# Designing a minibinder against ribosomal protein S18-alanine N-acetyltransferase

A tryptophan sits in a loop of this bacterial enzyme, at a site lined with aromatic and aliphatic side chains. The starting binder, 65 residues long, lays two helices and its C-terminal tail against that site. All structures here are computed, and whether an edit strengthens, weakens or maintains binding is likewise a computational prediction, not a measurement.

Target: MPSDNLAFAELTADHLHDVLHIERDSFADPWSLSAFRNFIVLYRTSWVALLDKKVAGYLVTQWVLDEVHILNLATDKSMRRNGVASFLLDFLFERAVRQRMADVYLEVRESNESAKALYRRYGFAELGIRKSYYHDGENALVMHRRVRKTERPEEAEGE

Starting binder: MKMTEEEKKVVEEIVDEDVEQYKDRGDYEKQAEIIKKALRDPEITLEEILKLLVKFGFGVPRAPR

Edits always refer to the binder. Each variant is built on and compared with the current lead, initially the starting binder.

## L50F and K51R

Q: In helix 3, Leu50 rests on target Leu42 and Tyr43, while Lys51 grazes target Leu65. What do L50F and K51R do?

A: They are expected to hurt badly, and no reliable complex emerges. A rigid ring may not fit the leucine's space, though either edit could be responsible.

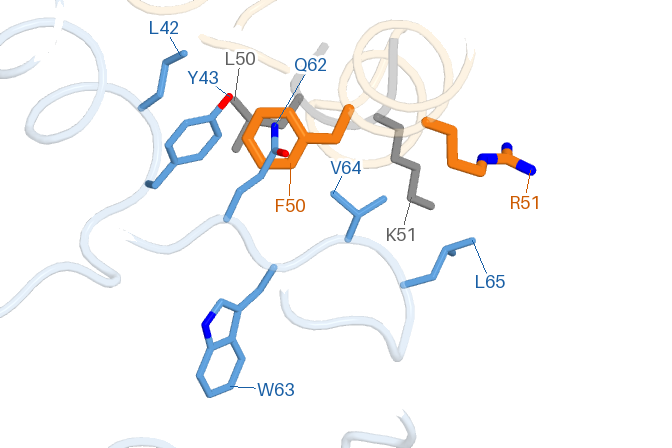
L50F and K51R near target Leu42, Tyr43 and Leu65, with old side chains gray, new ones orange and target residues blue. Only one of the repeated predictions is pictured each time, with dashes for its possible hydrogen bonds; the text follows the consensus of the predictions, so the two can differ.

## R62K and R65F

Q: In the tail, Arg62 touches target Tyr133. Arg65 contacts target Leu73, hydrogen-bonds to its backbone and pairs backbones with target Arg109. How do R62K and R65F fare?

A: The calculation favors them, making this the current lead. Phe65 keeps the backbone pairing and nestles among target Phe27, Asn72, Leu73, Val108 and Tyr119, a largely nonpolar pocket that plausibly suits a ring better than a charge. Lys62 adds hydrogen bonds involving target Trp31 and Tyr133, so credit cannot be assigned.

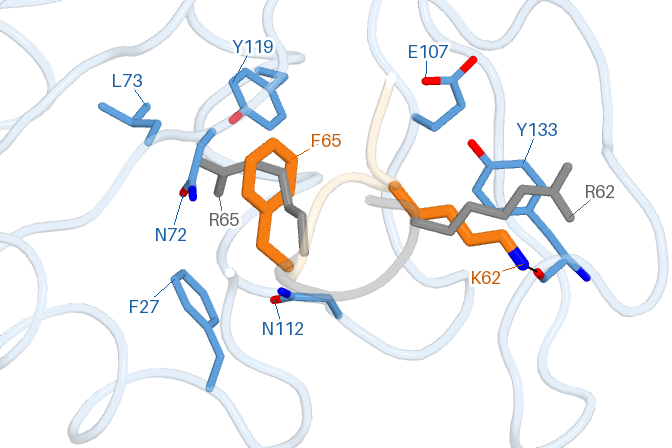
R65F and R62K with target Phe27, Leu73, Tyr119 and Tyr133.

## L50F, A63L and F65Y

Q: Leu50 lies on target Leu42 and Tyr43, Ala63's backbone hydrogen-bonds to target Tyr134, and Phe65 fills the pocket. What follows from L50F, A63L and F65Y?

A: The calculation strongly disfavors the trio and finds no trustworthy binding mode. Every edit adds bulk, so crowding is plausible.

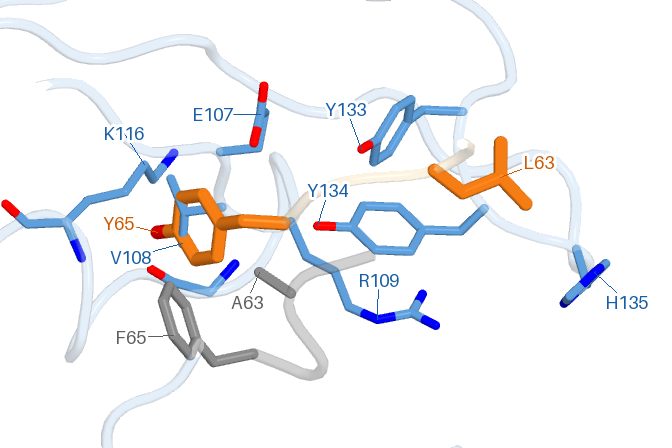
F65Y and A63L, overlaid on the earlier pose, near target Glu107, Val108 and Tyr134.

## G59A and F65H

Q: Gly59 brushes target Phe39, and Phe65 occupies the pocket. What about G59A with F65H?

A: This pair is expected to hurt greatly, and the model cannot place the binder confidently. Histidine may be too polar for the pocket, or the tail may need glycine's flexibility.

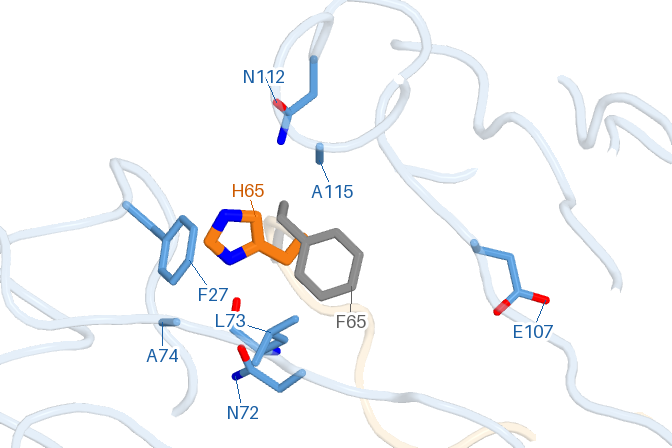
F65H beside target Phe27, Asn72 and Leu73.

## V54W

Q: Val54, in helix 3, touches target Val64. What does V54W do?

A: It is expected to help and becomes the current lead. Tryptophan retains that contact and reaches target Gln62 and His69, probably covering strand surface that valine leaves exposed.

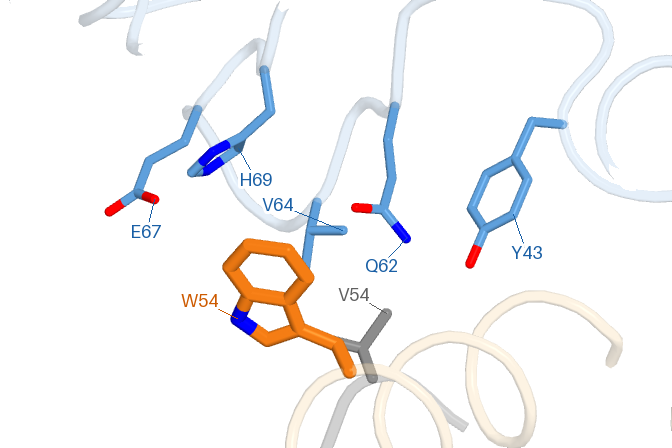
V54W with target Gln62, Val64 and His69.

## E6Y, D27N and A63S

Q: Glu6, in helix 1, touches target Val41, loop residue Asp27 has no lasting contact, and Ala63 bonds through its backbone to target Tyr134. How do E6Y, D27N and A63S fare?

A: Favored by the calculation, they join the current lead. Ser63 hydrogen-bonds to target Tyr134 and the backbone of target Glu107. Tyr6 stays on target Val41, Asn27 remains uninvolved, and binder Val10 gains target Arg37. The small hydroxyl group may anchor the tail, but its effect is not isolated.

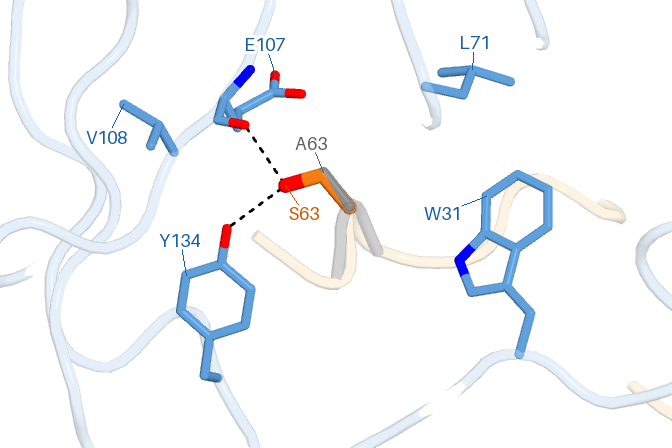
A63S with target Glu107 and Tyr134.

## Y6Q and F65I

Q: Tyr6 covers target Val41, and Phe65 reaches across the pocket to target Tyr119. What do Y6Q and F65I do?

A: They are expected to hurt. Gln6 keeps its contact, but Ile65 misses target Tyr119, suggesting an underfilled pocket. Binder Val10 also loses target Arg37, and Ser63 its bond to target Tyr134.

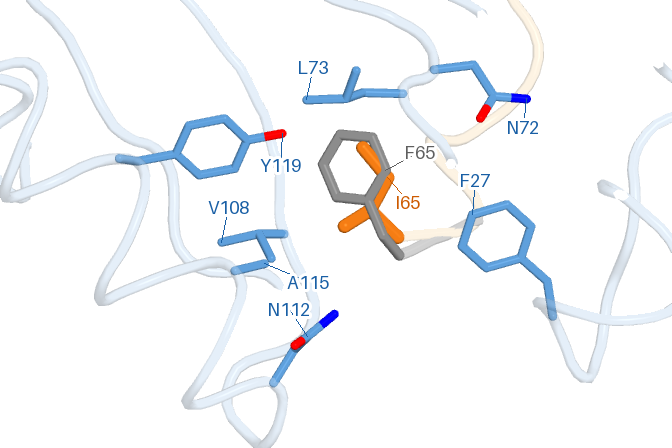
F65I with target Phe27, Val108 and Tyr119.

## Y6V and L46A

Q: Tyr6 and helix 3's Leu46 lie on target Val41 and Leu42, respectively. What happens with Y6V and L46A?

A: The calculation strongly disfavors them. Val6 hardly reaches its partner, Ala46 has no stable contact, and binder Val10 loses target Arg37. Shorter side chains probably leave this hydrophobic patch poorly covered.

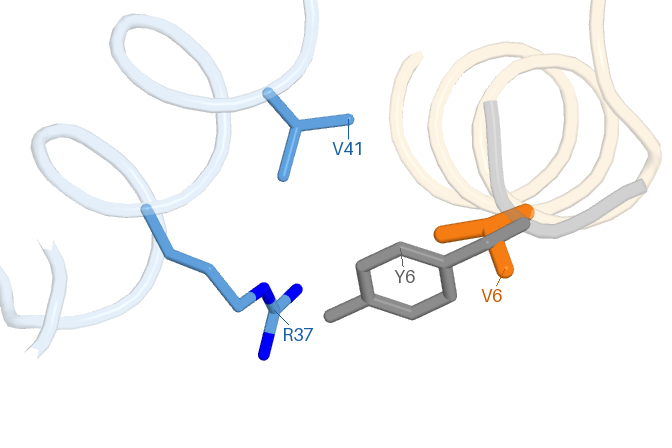
Y6V with target Arg37 and Val41.

## Y6H and K51Y

Q: Tyr6 contacts target Val41, while Lys51 only skims target Leu65. How do Y6H and K51Y compare?

A: They are expected to hurt substantially. No dependable complex is predicted, so contacts cannot explain why.

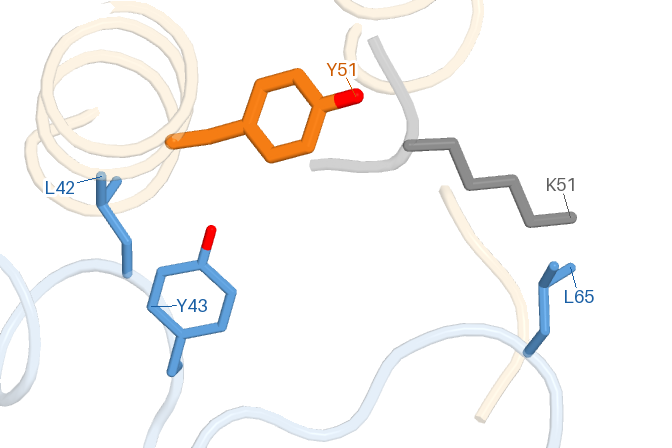
K51Y, overlaid on the earlier pose, near target Tyr43 and Leu65.

## Y28I and K51I

Q: Tyr28, in helix 2, makes no persistent target contact, and Lys51 skims target Leu65. What do Y28I and K51I do?

A: The pair is favored by the calculation and is carried into the current lead. Ile51 settles against target Leu65, a plausible hydrophobic match. Ile28 stays off the interface but could contribute through the binder's fold.

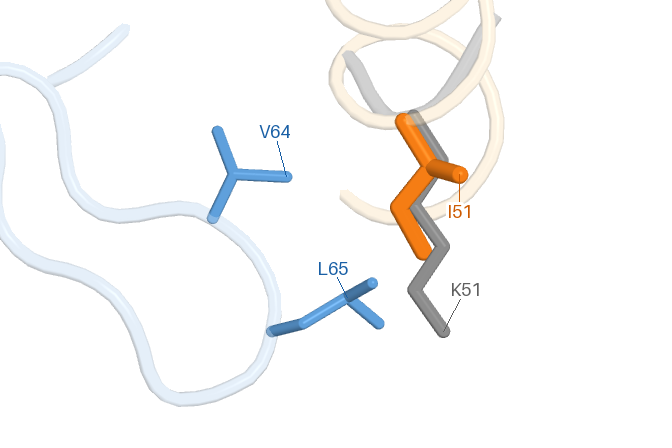
K51I with target Val64 and Leu65.

## Y6W and E7Q

Q: Tyr6 and Glu7 touch target Val41 and Leu42, respectively. What is the effect of Y6W and E7Q?

A: They are expected to hurt. Both contacts survive, and Gln7 even hydrogen-bonds to the backbone of target Val41, so the contacts do not account for the result.

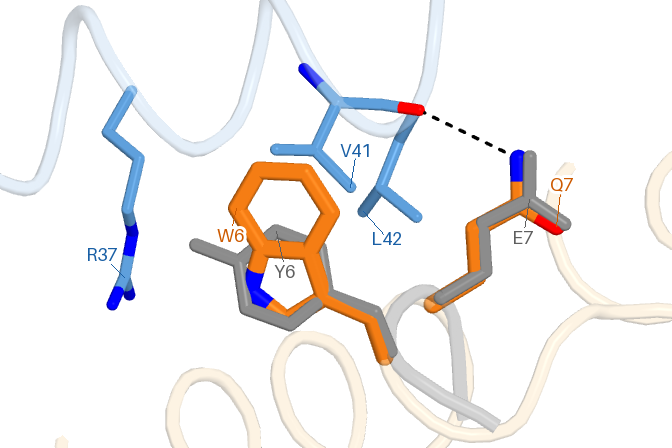
E7Q and Y6W with target Val41 and Leu42.

## F65D

Q: Phe65 sits among target Phe27, Asn72, Leu73, Val108 and Tyr119. What does F65D do?

A: The calculation disfavors it. Asp65 still pairs backbones with target Arg109 but packs only against target Phe27, and binder Ser63 loses its bond to target Tyr134. A short, charged side chain seems ill suited to this greasy pocket.

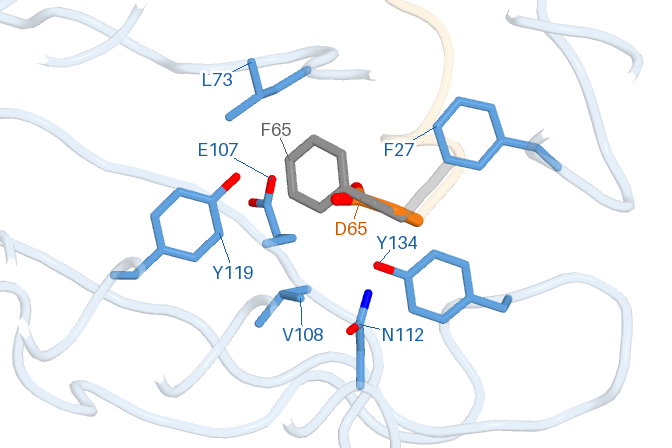
F65D with target Phe27, Leu73 and Tyr119.

## P64A and F65Y

Q: Pro64 lies against target Phe27, Trp31 and Asn72, next to Phe65 in the pocket. How do P64A and F65Y fare?

A: Together they are expected to hurt severely. Ala64 keeps only target Phe27. Tyr65 hydrogen-bonds to target Tyr119 but loses target Asn72, Leu73 and Val108. The new bond apparently cannot repay the lost packing.

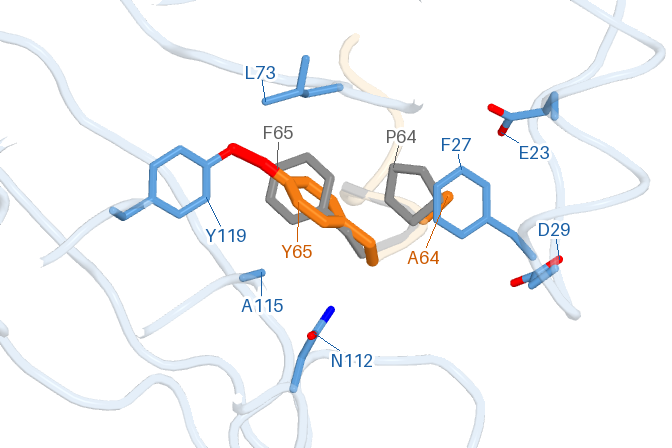
F65Y and P64A with target Phe27, Leu73 and Tyr119.

## E7R, W54Y and V60E

Q: Glu7 touches target Leu42, Trp54 now lies on target Val64 and Leu65, and the tail's Val60 meets target Leu71. What about E7R, W54Y and V60E?

A: This variant is heavily disfavored by the calculation and has no convincing docked position. A charge against target Leu71 is one suspect, though the other edits may matter.

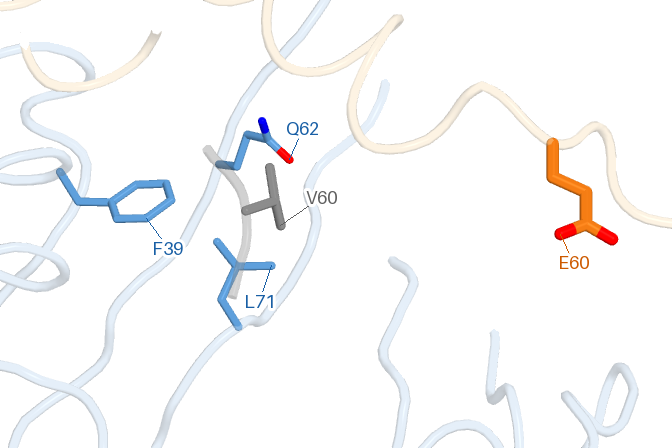
V60E, overlaid on the earlier pose, near target Phe39 and Leu71.

## Y6R and G59V

Q: Tyr6 covers target Val41, and Gly59 brushes target Phe39. What do Y6R and G59V do?

A: They are expected to hurt greatly, leaving the binder's placement uncertain. As with G59A, a side chain at 59 may obstruct the tail's path, but neither edit is tested alone.

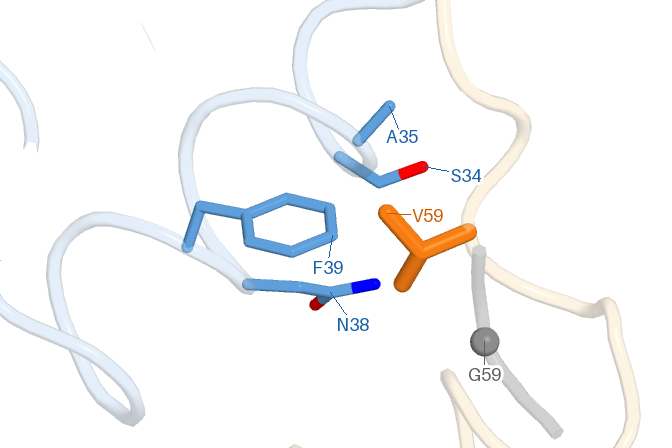
G59V, overlaid on the earlier pose, near target Asn38 and Phe39.

## S63Y

Q: Ser63 hydrogen-bonds to target Tyr134 and the backbone of target Glu107. What does S63Y do?

A: It is disfavored by the calculation. Tyr63 loses both bonds and merely grazes target Tyr133, while binder Lys62 lets go of target Trp31 and Tyr133. The ring probably displaces the tail.

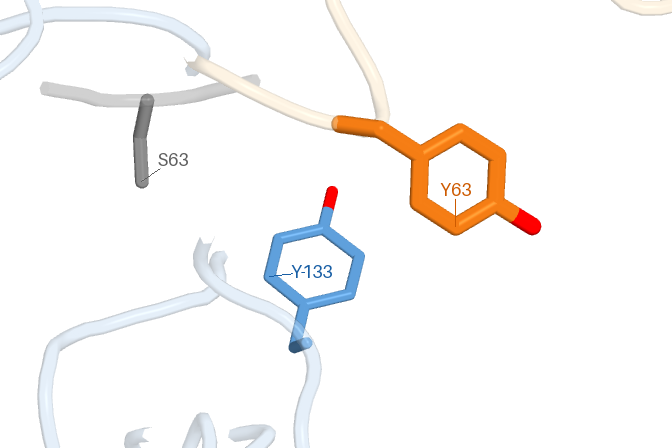
S63Y near target Tyr133, with the old binder overlaid on the new pose.

## I51V and W54I

Q: Ile51 and Trp54 both contact target Leu65, and Trp54 also covers target Val64. How do I51V and W54I fare?

A: The pair is expected to hurt. Val51 has no consistent contact and Ile54 keeps only target Val64, so reach seems to matter as well as hydrophobicity.

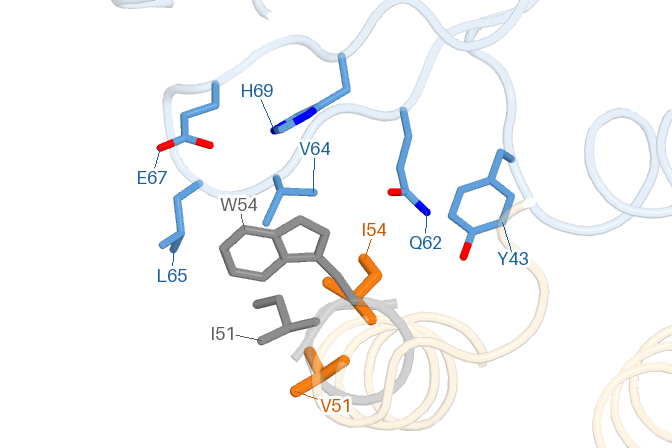
W54I and I51V with target Val64 and Leu65.

## P64V

Q: Pro64 rests on target Phe27, Trp31 and Asn72. What does P64V do?

A: The calculation disfavors it. Valine keeps those partners, but binder Phe65 trades target Phe27 for target Ile70 and Leu71, and binder Ser63 now presses on target Glu107. Proline's rigidity may be what aims the neighboring ring.

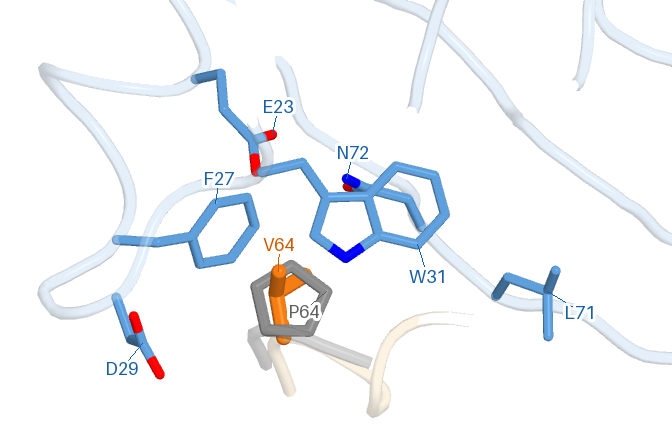
P64V with target Phe27, Trp31 and Asn72.

## S63F

Q: Ser63 links to target Glu107 and Tyr134 through hydrogen bonds. What does S63F do?

A: It is expected to hurt badly. Phe63 trades those bonds for packing on target Tyr134 and His135. Binder Trp54, Pro61 and Lys62 lose their links to target Leu65, Phe39 and Trp31, respectively, suggesting that bulk here unsettles the wider interface.

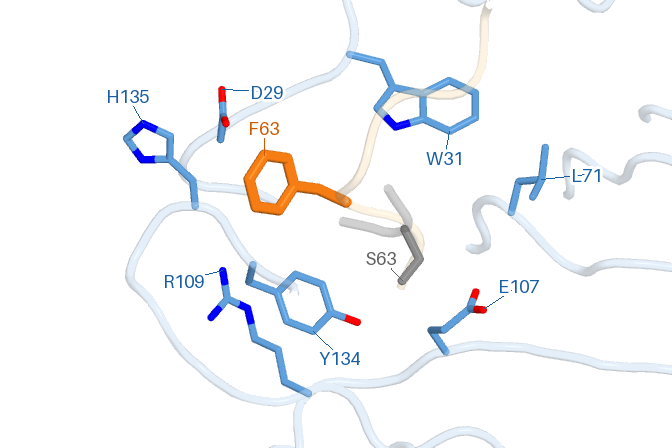
S63F with target Glu107, Tyr134 and His135.

## The resulting design

The best design carries E6Y, D27N, Y28I, K51I, V54W, R62K, A63S and R65F. The calculation favors it greatly over the start, and its interface is confidently modelled.

Final binder: MKMTEYEKKVVEEIVDEDVEQYKDRGNIEKQAEIIKKALRDPEITLEEILILLWKFGFGVPKSPF

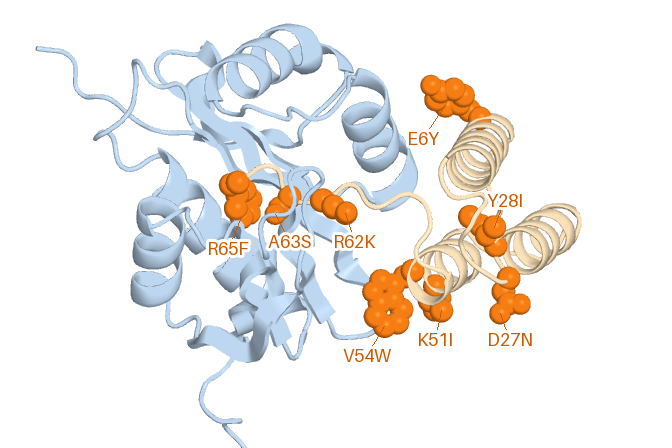
The whole complex, with the target pale blue, the binder pale orange and side chains that differ from the start as orange spheres.

## What this target wants

In the tail, the predictions favor phenylalanine at 65 for the pocket around target Phe27, Leu73 and Tyr119, rigid proline at 64 against target Trp31, and a small hydrogen-bonding serine at 63. Binder Lys62, Pro61 and Val60 extend the contact over target Tyr133, Phe39 and Leu71.

On the helices, they favor nonpolar side chains with enough reach: tryptophan at 54 and isoleucine at 51 over target Val64 and Leu65. Binder Tyr6, Val10, Leu46 and Leu50 cover the patch around target Val41 and Leu42, with a modelled salt bridge from binder Glu13 to target Arg37 alongside.

The predictions argue against aromatic bulk at 63, aspartate at 65 and valine at 64. Other replacements for Phe65, enlarging Gly59 or Leu50, shrinking Leu46 and charging position 60 also look risky, although that evidence comes only from combined edits.